A helical minibinder against 7,8-dihydroneopterin aldolase

This site asks a binder to cover exposed aromatic and aliphatic side chains while accommodating the acids, amides and arginines that lie among them. Burying the nonpolar surface is generally favorable, but a polar group that loses its water in the process needs a new partner. The target is 7,8-dihydroneopterin aldolase from Gammaproteobacteria, an enzyme of folate biosynthesis, and the binder is a helical protein of 69 residues. All structures and outcomes here are computed predictions, plausible but unchecked by measurement.

Target sequence: MDIIFLRGLQIETIIGIYDWEREIRQTVVLDLEMATDIRRAAETDDIAHALDYKAVSKRLIEFVENSQFFLVETLAEKVAAILLNEFSIPWVRVTLNKRGAIRGASDVGVLIERGEKPADA

Starting binder sequence: QNDAGLSPSQREERQSARDYLAFLYGEIVRYARLTRQGAEAGDEEAFEFNRKFFLNNLRLAAYLERFLQ

The predicted pose of the binder on its target:
Amino acid sequence: MDIIFLRGLQIETIIGIYDWEREIRQTVVLDLEMATDIRRAAETDDIAHALDYKAVSKRLIEFVENSQFFLVETLAEKVAAILLNEFSIPWVRVTLNKRGAIRGASDVGVLIERGEKPADA
Amino acid sequence: QNDAGLSPSQREERQSARDYLAFLYGEIVRYARLTRQGAEAGDEEAFEFNRKFFLNNLRLAAYLERFLQ
């Protein structure tokens, strides 16, 4: 199974349960792994057969910037759902990091996997 | 500041704000350096990008400083 990845996508959003968290925009970091079959695009050298990761990033930035969820778990689930449902990606791994939330840690977050990996031929 | 008389959850909330403020101070220093590096290199895109984050983090730090007073 081929993977297209996008790492380190920084987005400012309202996230967290504390009163101060509702009043500021914190930076979250998304890392995405998206199942695709790159062979068709590579054989034809045709962008129409490739995953449009620029469109993915634009859509996710818009969604996350305008969200105000309490839990990183919820935000990650919604991001995964967009990838599966709006971009027809069969399987994704989403890592969502919240920097500065835990004393002594560089970041804390969730890693989720959703969908079904297609079988390779 | 003094956490006496606060509930466990209120103490947790104030501590998380202090932890985040400490993180913001580190980010402010980092973006100031990157902003200066962009200016020295004549890299307008890097300068504007890093300056935006530098200024935004200053504003957020000021907010949290008031929250913690």

At the start, the binder's first helix places Glu13, Ser16 and Ala17 against the target's Tyr18 to Trp20 stretch. Farther along that helix, Tyr20 lies among target Trp20, Ile24, Gln26 and Gly100, and Phe23 rests on the target loop carrying Arg99 and Gly100. The binder's second helix brings Leu60, Tyr63, Leu64 and Phe67 to the surface around target Trp20 and Ile24. This design is the current lead until a change improves on it.

Round 1 combines Glu13Ala and Ser16Ala in the first helix, and the pair is predicted to be neutral. Binder Glu13 hydrogen bonds to the backbone of target Asp19, but also holds its charge near that acid. Alanine removes both features, keeping contact with target Tyr18 and a backbone hydrogen bond to target Trp20. Binder Ala16 loses the serine's bond to that tryptophan. Elsewhere, binder Glu12 and Tyr31 reach target Tyr18 and Gln10, respectively. Gains and losses may cancel, and neither change is kept.

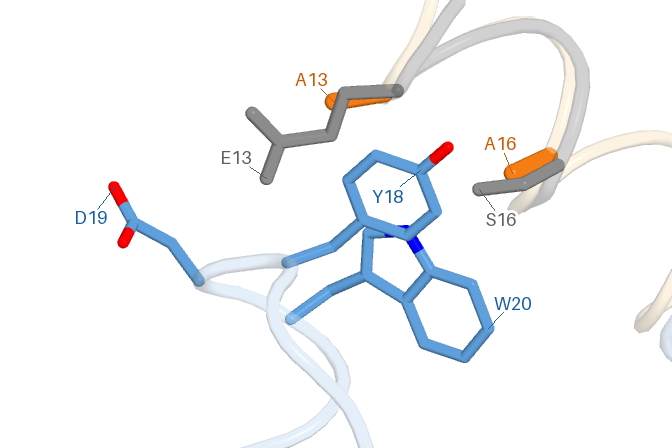
Glu13Ala and Ser16Ala beside target Tyr18, Asp19 and Trp20, with old side chains gray, new ones orange and target residues blue. These views use one predicted model apiece and draw its polar contacts as dashes; some don't hold up in repeat predictions, and the text doesn't count them.

Round 2 makes Glu13Ala alone, and computed binding holds level. The alanine again gives up packing against target Trp20 and the bond to target Asp19, while binder Tyr31 gains a hydrogen bond to target Gln10. Relief from charge repulsion plausibly offsets the lost contacts. The starting design remains the current lead.

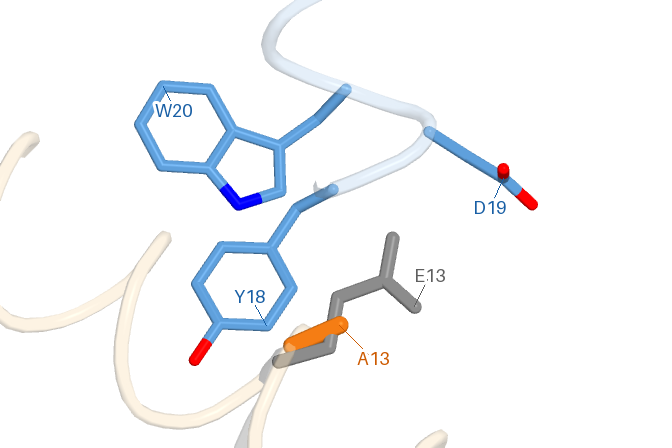
Glu13Ala with target Tyr18, Asp19 and Trp20.

Round 3 pairs Glu13Asp with Tyr20Ile, and predicted binding is weaker. The model cannot place this binder reliably, so its contacts are unknown. Aspartate retains the negative charge on a shorter arm, and isoleucine lacks the broad ring that spans target Trp20, Ile24, Gln26 and Gly100. Either could be responsible, and both are dropped.

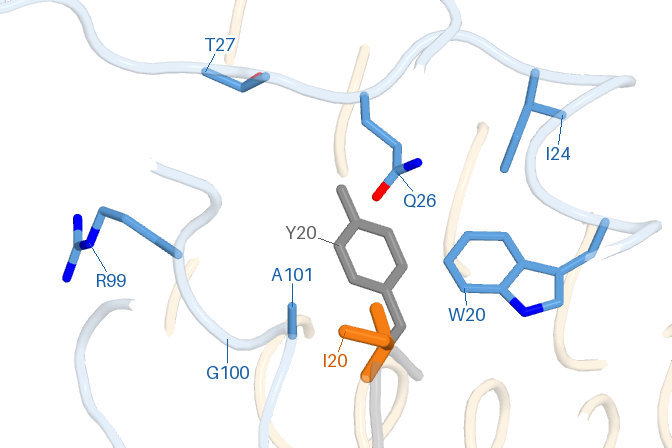
Tyr20Ile among target Trp20, Ile24, Gln26, Arg99 and Gly100.

With Glu13Tyr and Ser16Trp in round 4, the modelled interface deteriorates. No trustworthy bound arrangement emerges. The original residues sit about a helical turn apart, both facing target Tyr18 and Trp20, so large rings here may crowd the target's own aromatics. The separate effects are unresolved, and the pair is discarded.

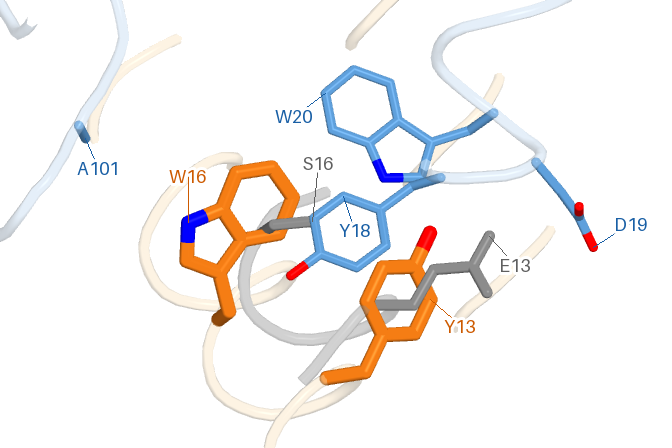
Glu13Tyr and Ser16Trp near target Tyr18, Asp19, Trp20 and Ala101.

Round 5 joins Glu13Ala to Phe67Tyr, and computed binding goes up. Near the end of the binder's second helix, Phe67 touches only target Trp20. Tyrosine preserves that contact and also packs against and hydrogen bonds to target Asp19. Since Glu13Ala alone is neutral, the gain probably comes from the tyrosine, whose hydroxyl suits a spot where aromatic surface meets an acid, although the changes could cooperate. Both enter the current lead.

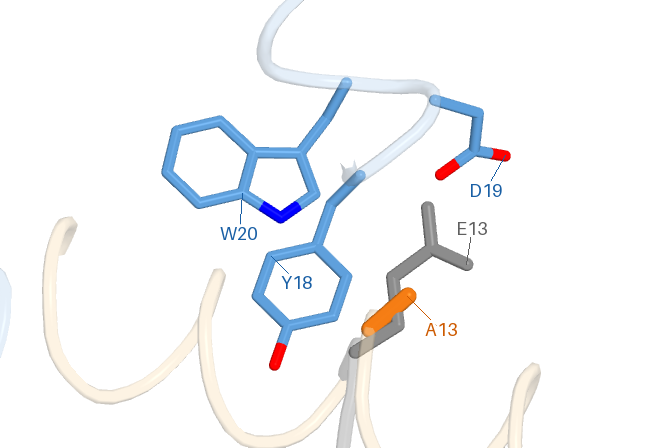
Glu13Ala facing target Tyr18, Asp19 and Trp20.

Round 6 introduces Glu12Trp in the binder's first helix, with essentially no effect on predicted binding. The glutamate lies against target Tyr18, whereas the much larger tryptophan only grazes it. An aromatic neighbor evidently does not guarantee useful stacking, and the glutamate stays.

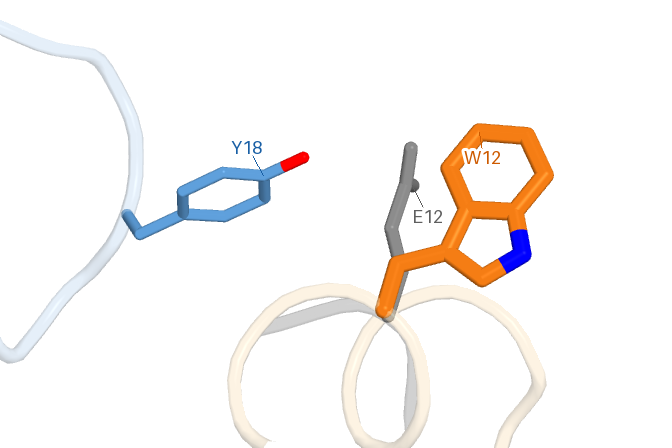
Binder Glu12Trp next to target Tyr18.

Leu64Val, in round 7, is predicted to be neutral. Leucine reaches from the second helix to target Trp20, and the shorter valine makes no lasting contact with the target. This part of the packing around the tryptophan therefore seems dispensable. The current lead retains leucine.

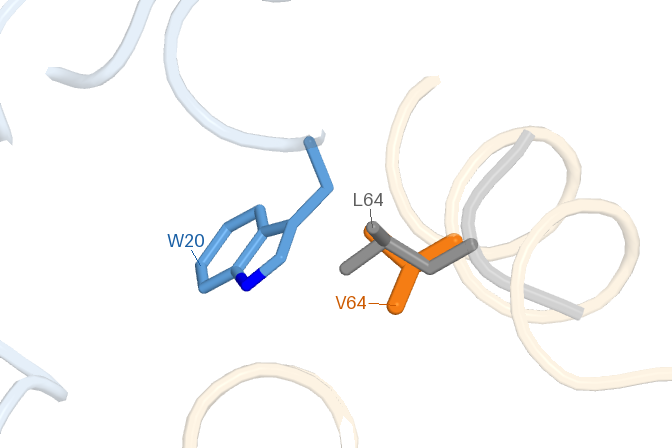
Leu64Val beside target Trp20.

Round 8 makes Tyr31Ile in the first helix, and the modelled interface is about as good as before. In the current lead the tyrosine only brushes target Gln10, and isoleucine has no persistent partner, so there is apparently little to lose. The change is not carried forward.

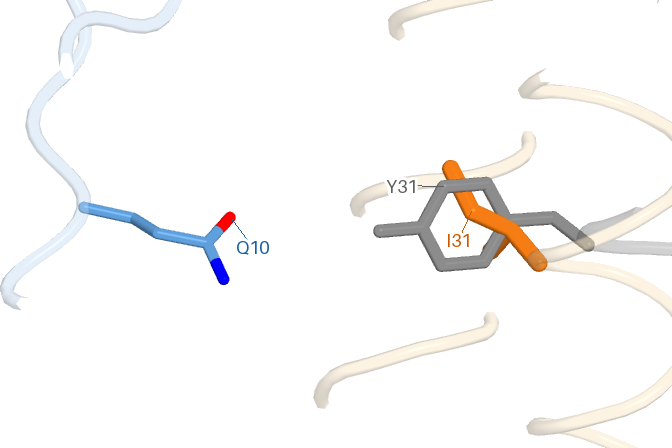
Tyr31Ile near target Gln10.

After Phe23Leu in round 9, the design is less likely to bind, by the model. Both side chains rest against target Arg99 and Gly100, so the contact partners alone do not explain the decline. A flat ring may cover the arginine side chain and the exposed glycine backbone better than branched leucine can. Phenylalanine is retained.

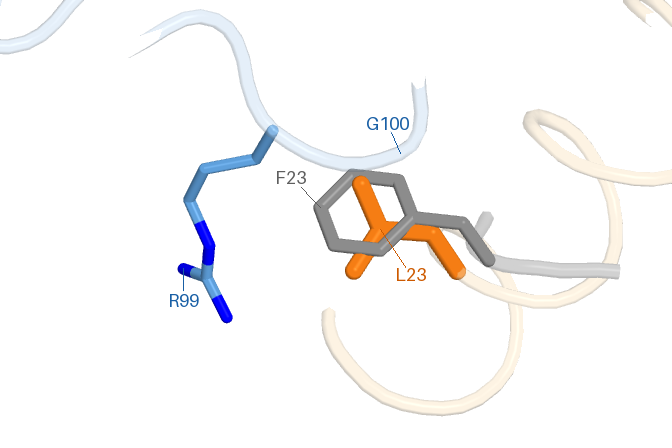
Phe23Leu against target Arg99 and Gly100.

Round 10 tries Phe23Val, which is predicted to be deleterious. This time the binder's placement is too uncertain to read contacts from. Valine is shorter than leucine and less favorable in a helix, and may fail to reach the target's Arg99 and Gly100. Both replacements suggest that this loop prefers an aromatic face, and the current lead is unchanged.

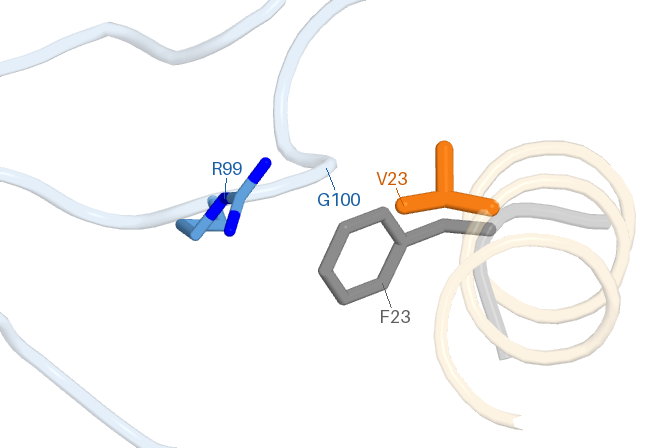
Phe23Val with target Arg99 and Gly100.

Gln15Met in round 11 leaves computed binding where it is. Neither side chain at this first-helix position engages the target consistently, so the added hydrophobic character presumably has nothing to cover. Glutamine stays.

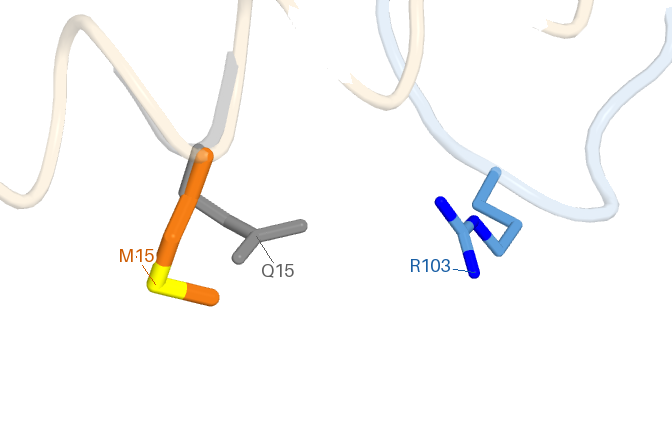
Gln15Met, with target Arg103 in view.

Round 12 makes Tyr20Glu, and computed binding goes down. The model finds no dependable way to seat the variant. The change removes the ring lying against target Trp20 and Ile24 and offers that largely nonpolar surface a carboxylate, which is probably costly to strip of water. Losing the ring may also have mattered in round 3. The binder keeps its tyrosine.

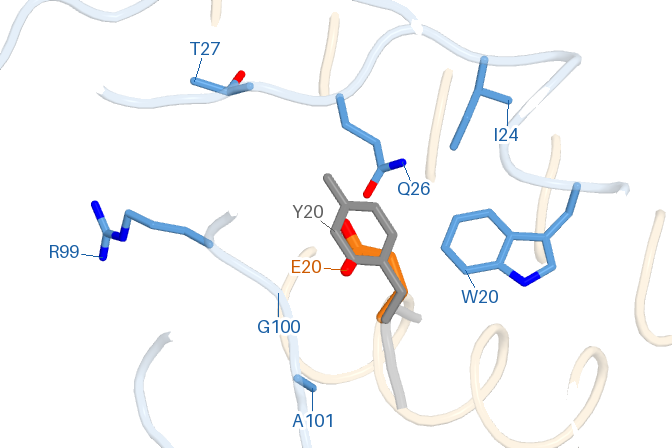
Tyr20Glu among target Trp20, Ile24, Gln26, Arg99 and Gly100.

Round 13 brings Leu60Gln to the second helix, and the modelled interface improves. Leucine simply contacts target Ile24. Glutamine maintains that contact and adds a hydrogen bond to the backbone of target Arg25. Its methylene groups and terminal amide appear well matched to a loop that exposes both a nonpolar side chain and polar backbone. Along the same helix, binder Lys52 gains a salt bridge to target Glu65, and binder Phe53 and Asn56 settle against target Glu12, which may also contribute. The change joins the current lead.

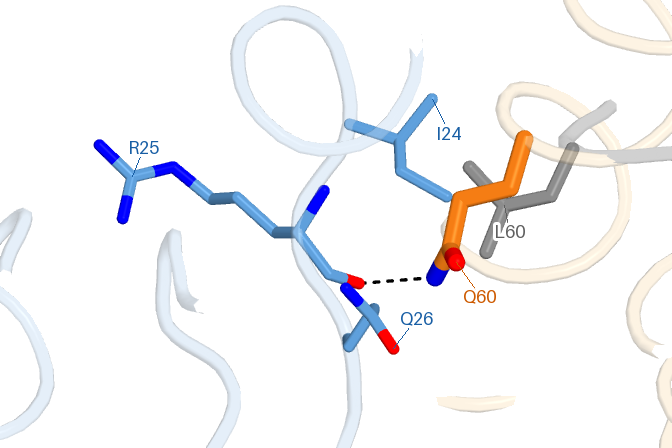
Leu60Gln alongside target Ile24, Arg25 and Gln26.

Round 14 combines Tyr20Phe and Tyr67Phe, and predicted binding is weaker. Each change removes a hydroxyl. Binder Phe20 keeps the same packing partners as the tyrosine, while binder Phe67 stays on target Trp20 but loses both its packing and its hydrogen bond with target Asp19. That points toward position 67, in agreement with round 5, though a cost at position 20 cannot be excluded. Both tyrosines are retained.

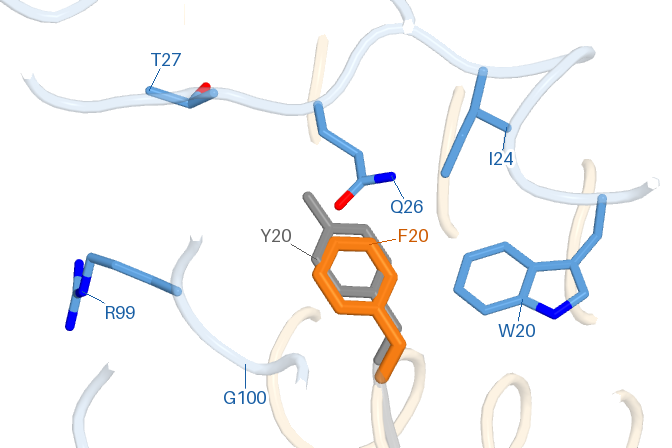
Tyr20Phe surrounded by target Trp20, Ile24, Gln26 and Gly100.

With Ser16Ala alone in round 15, the design is more likely to bind, by the model. In the current lead the serine touches target Tyr18 and Trp20 but no longer makes its original hydrogen bond. Alanine touches just the tyrosine, and binder Gln60 gains packing against target Arg25. Trading an unpaired hydroxyl for a small, helix-favoring side chain could explain the benefit. It would also fit the neutral pair in round 1, where the serine still has a bond to lose. The alanine is carried forward.

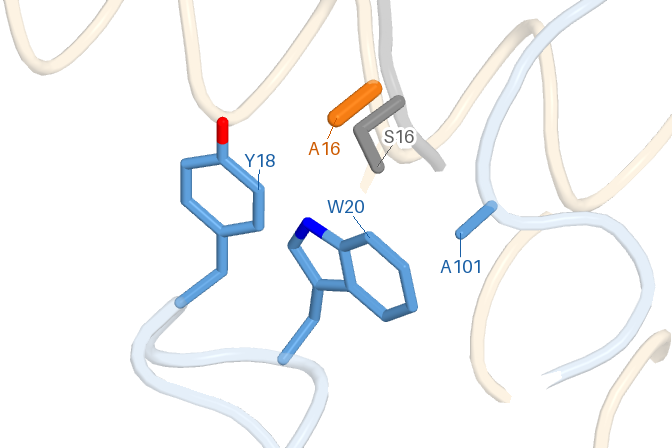
Ser16Ala near target Tyr18, Trp20 and Ala101.

Round 16 makes Phe49Tyr in the second helix, and it is predicted to be beneficial. Phenylalanine leans on Gln10, in a target strand, whereas tyrosine hydrogen bonds to it. A hydroxyl can donate to or accept from an amide, so it is likely a better partner for this polar residue than a bare ring. The current lead takes the change.

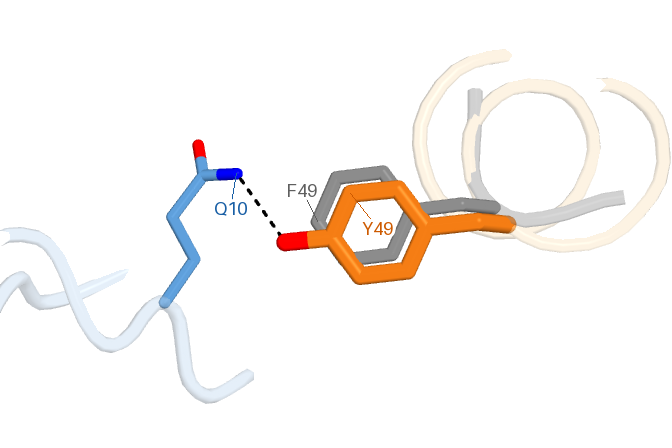
Phe49Tyr beside target Gln10.

In round 17 the change is Tyr63Arg, and the modelled interface deteriorates. From the second helix, the tyrosine covers target Trp20, Glu23 and Ile24. Arginine keeps the isoleucine contact and bonds to the glutamate's backbone, but leaves the tryptophan. Although binder Ala16 now touches target Trp20, other contacts disappear: the salt bridge from binder Lys52 to target Glu12, the packing of binder Phe53 on target Thr27, and the bond from binder Asn56 to the backbone of target Arg25. The ring may thus help seat the whole helix, and it is kept.

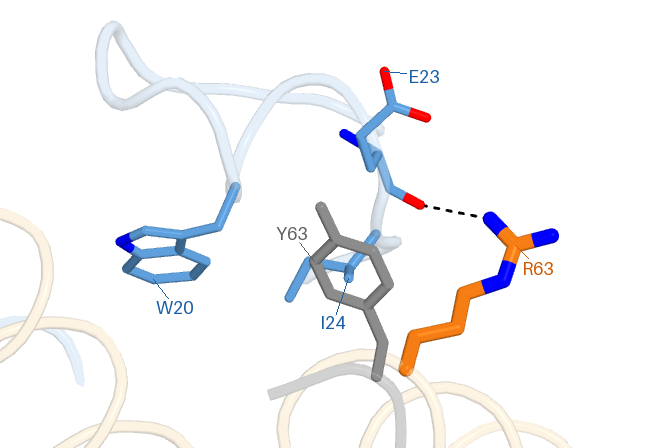
Tyr63Arg with target Trp20, Glu23 and Ile24.

Round 18 makes Ala4Glu, and predicted binding is about the same. This position lies in a loop near the binder's amino terminus, where neither residue holds a contact with the target. The new charge presumably stays in solvent, and the change is not adopted.

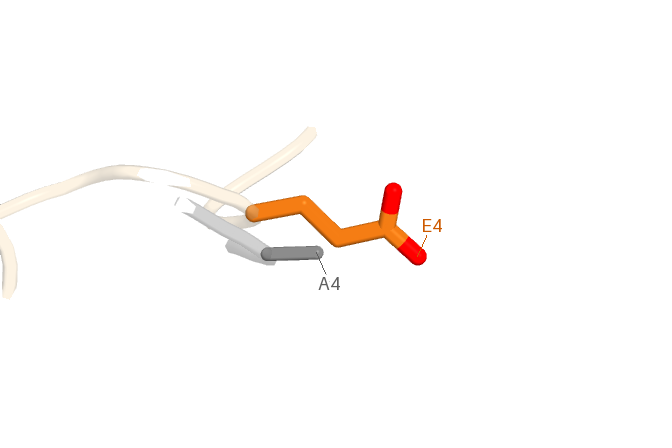
Ala4Glu, with no target residue near enough to draw.

The best design overall is the one from round 16, carrying Glu13Ala, Ser16Ala, Phe49Tyr, Leu60Gln and Phe67Tyr. Its predicted binding is far stronger than that of the starting design, and the model is confident of its interface.

Final binder sequence: QNDAGLSPSQREARQAARDYLAFLYGEIVRYARLTRQGAEAGDEEAFEYNRKFFLNNLRQAAYLERYLQ

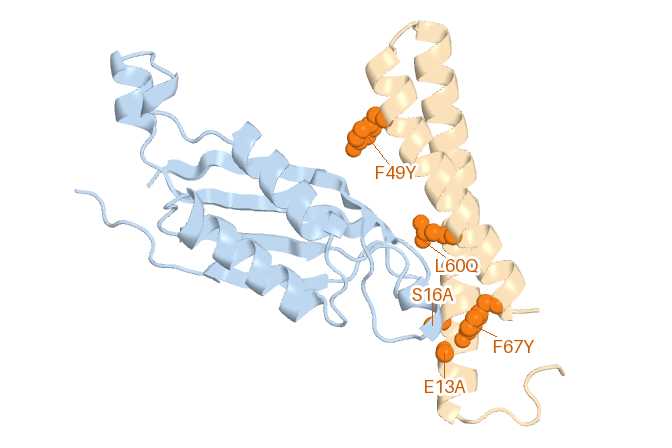
The whole final complex, with the target pale blue, the binder pale orange and side chains that differ from the start as orange spheres.

The predictions favor a binder that lays aromatic rings across the center of this site. Binder Tyr20 and Tyr63 cover target Trp20 and Ile24, and binder Phe23 covers target Arg99 and Gly100. Around them, the model prefers side chains that can hydrogen bond to the target's polar groups: tyrosine at binder position 67 for Asp19, tyrosine at 49 for Gln10, and glutamine at 60 for the Arg25 backbone. Alanine suits binder positions 13 and 16, close against target Tyr18, though its benefit at 16 appears to depend on context and at 13 it is neutral alone. Salt bridges from binder Glu27 to target Arg99 and from binder Lys52 to target Glu12 are present in the final model, but their worth is untested.

The predictions argue against aliphatic replacements at binder position 23, an acid at 20, arginine at 63, large rings at 13 and 16 together, and removing the hydroxyls from 20 and 67 together. The changes tried at binder positions 4, 12, 15, 31 and 64 make little computed difference. By the model, this target wants the central rings preserved, small residues where the first helix passes its Tyr18, and uncharged hydrogen-bonding partners along the second helix.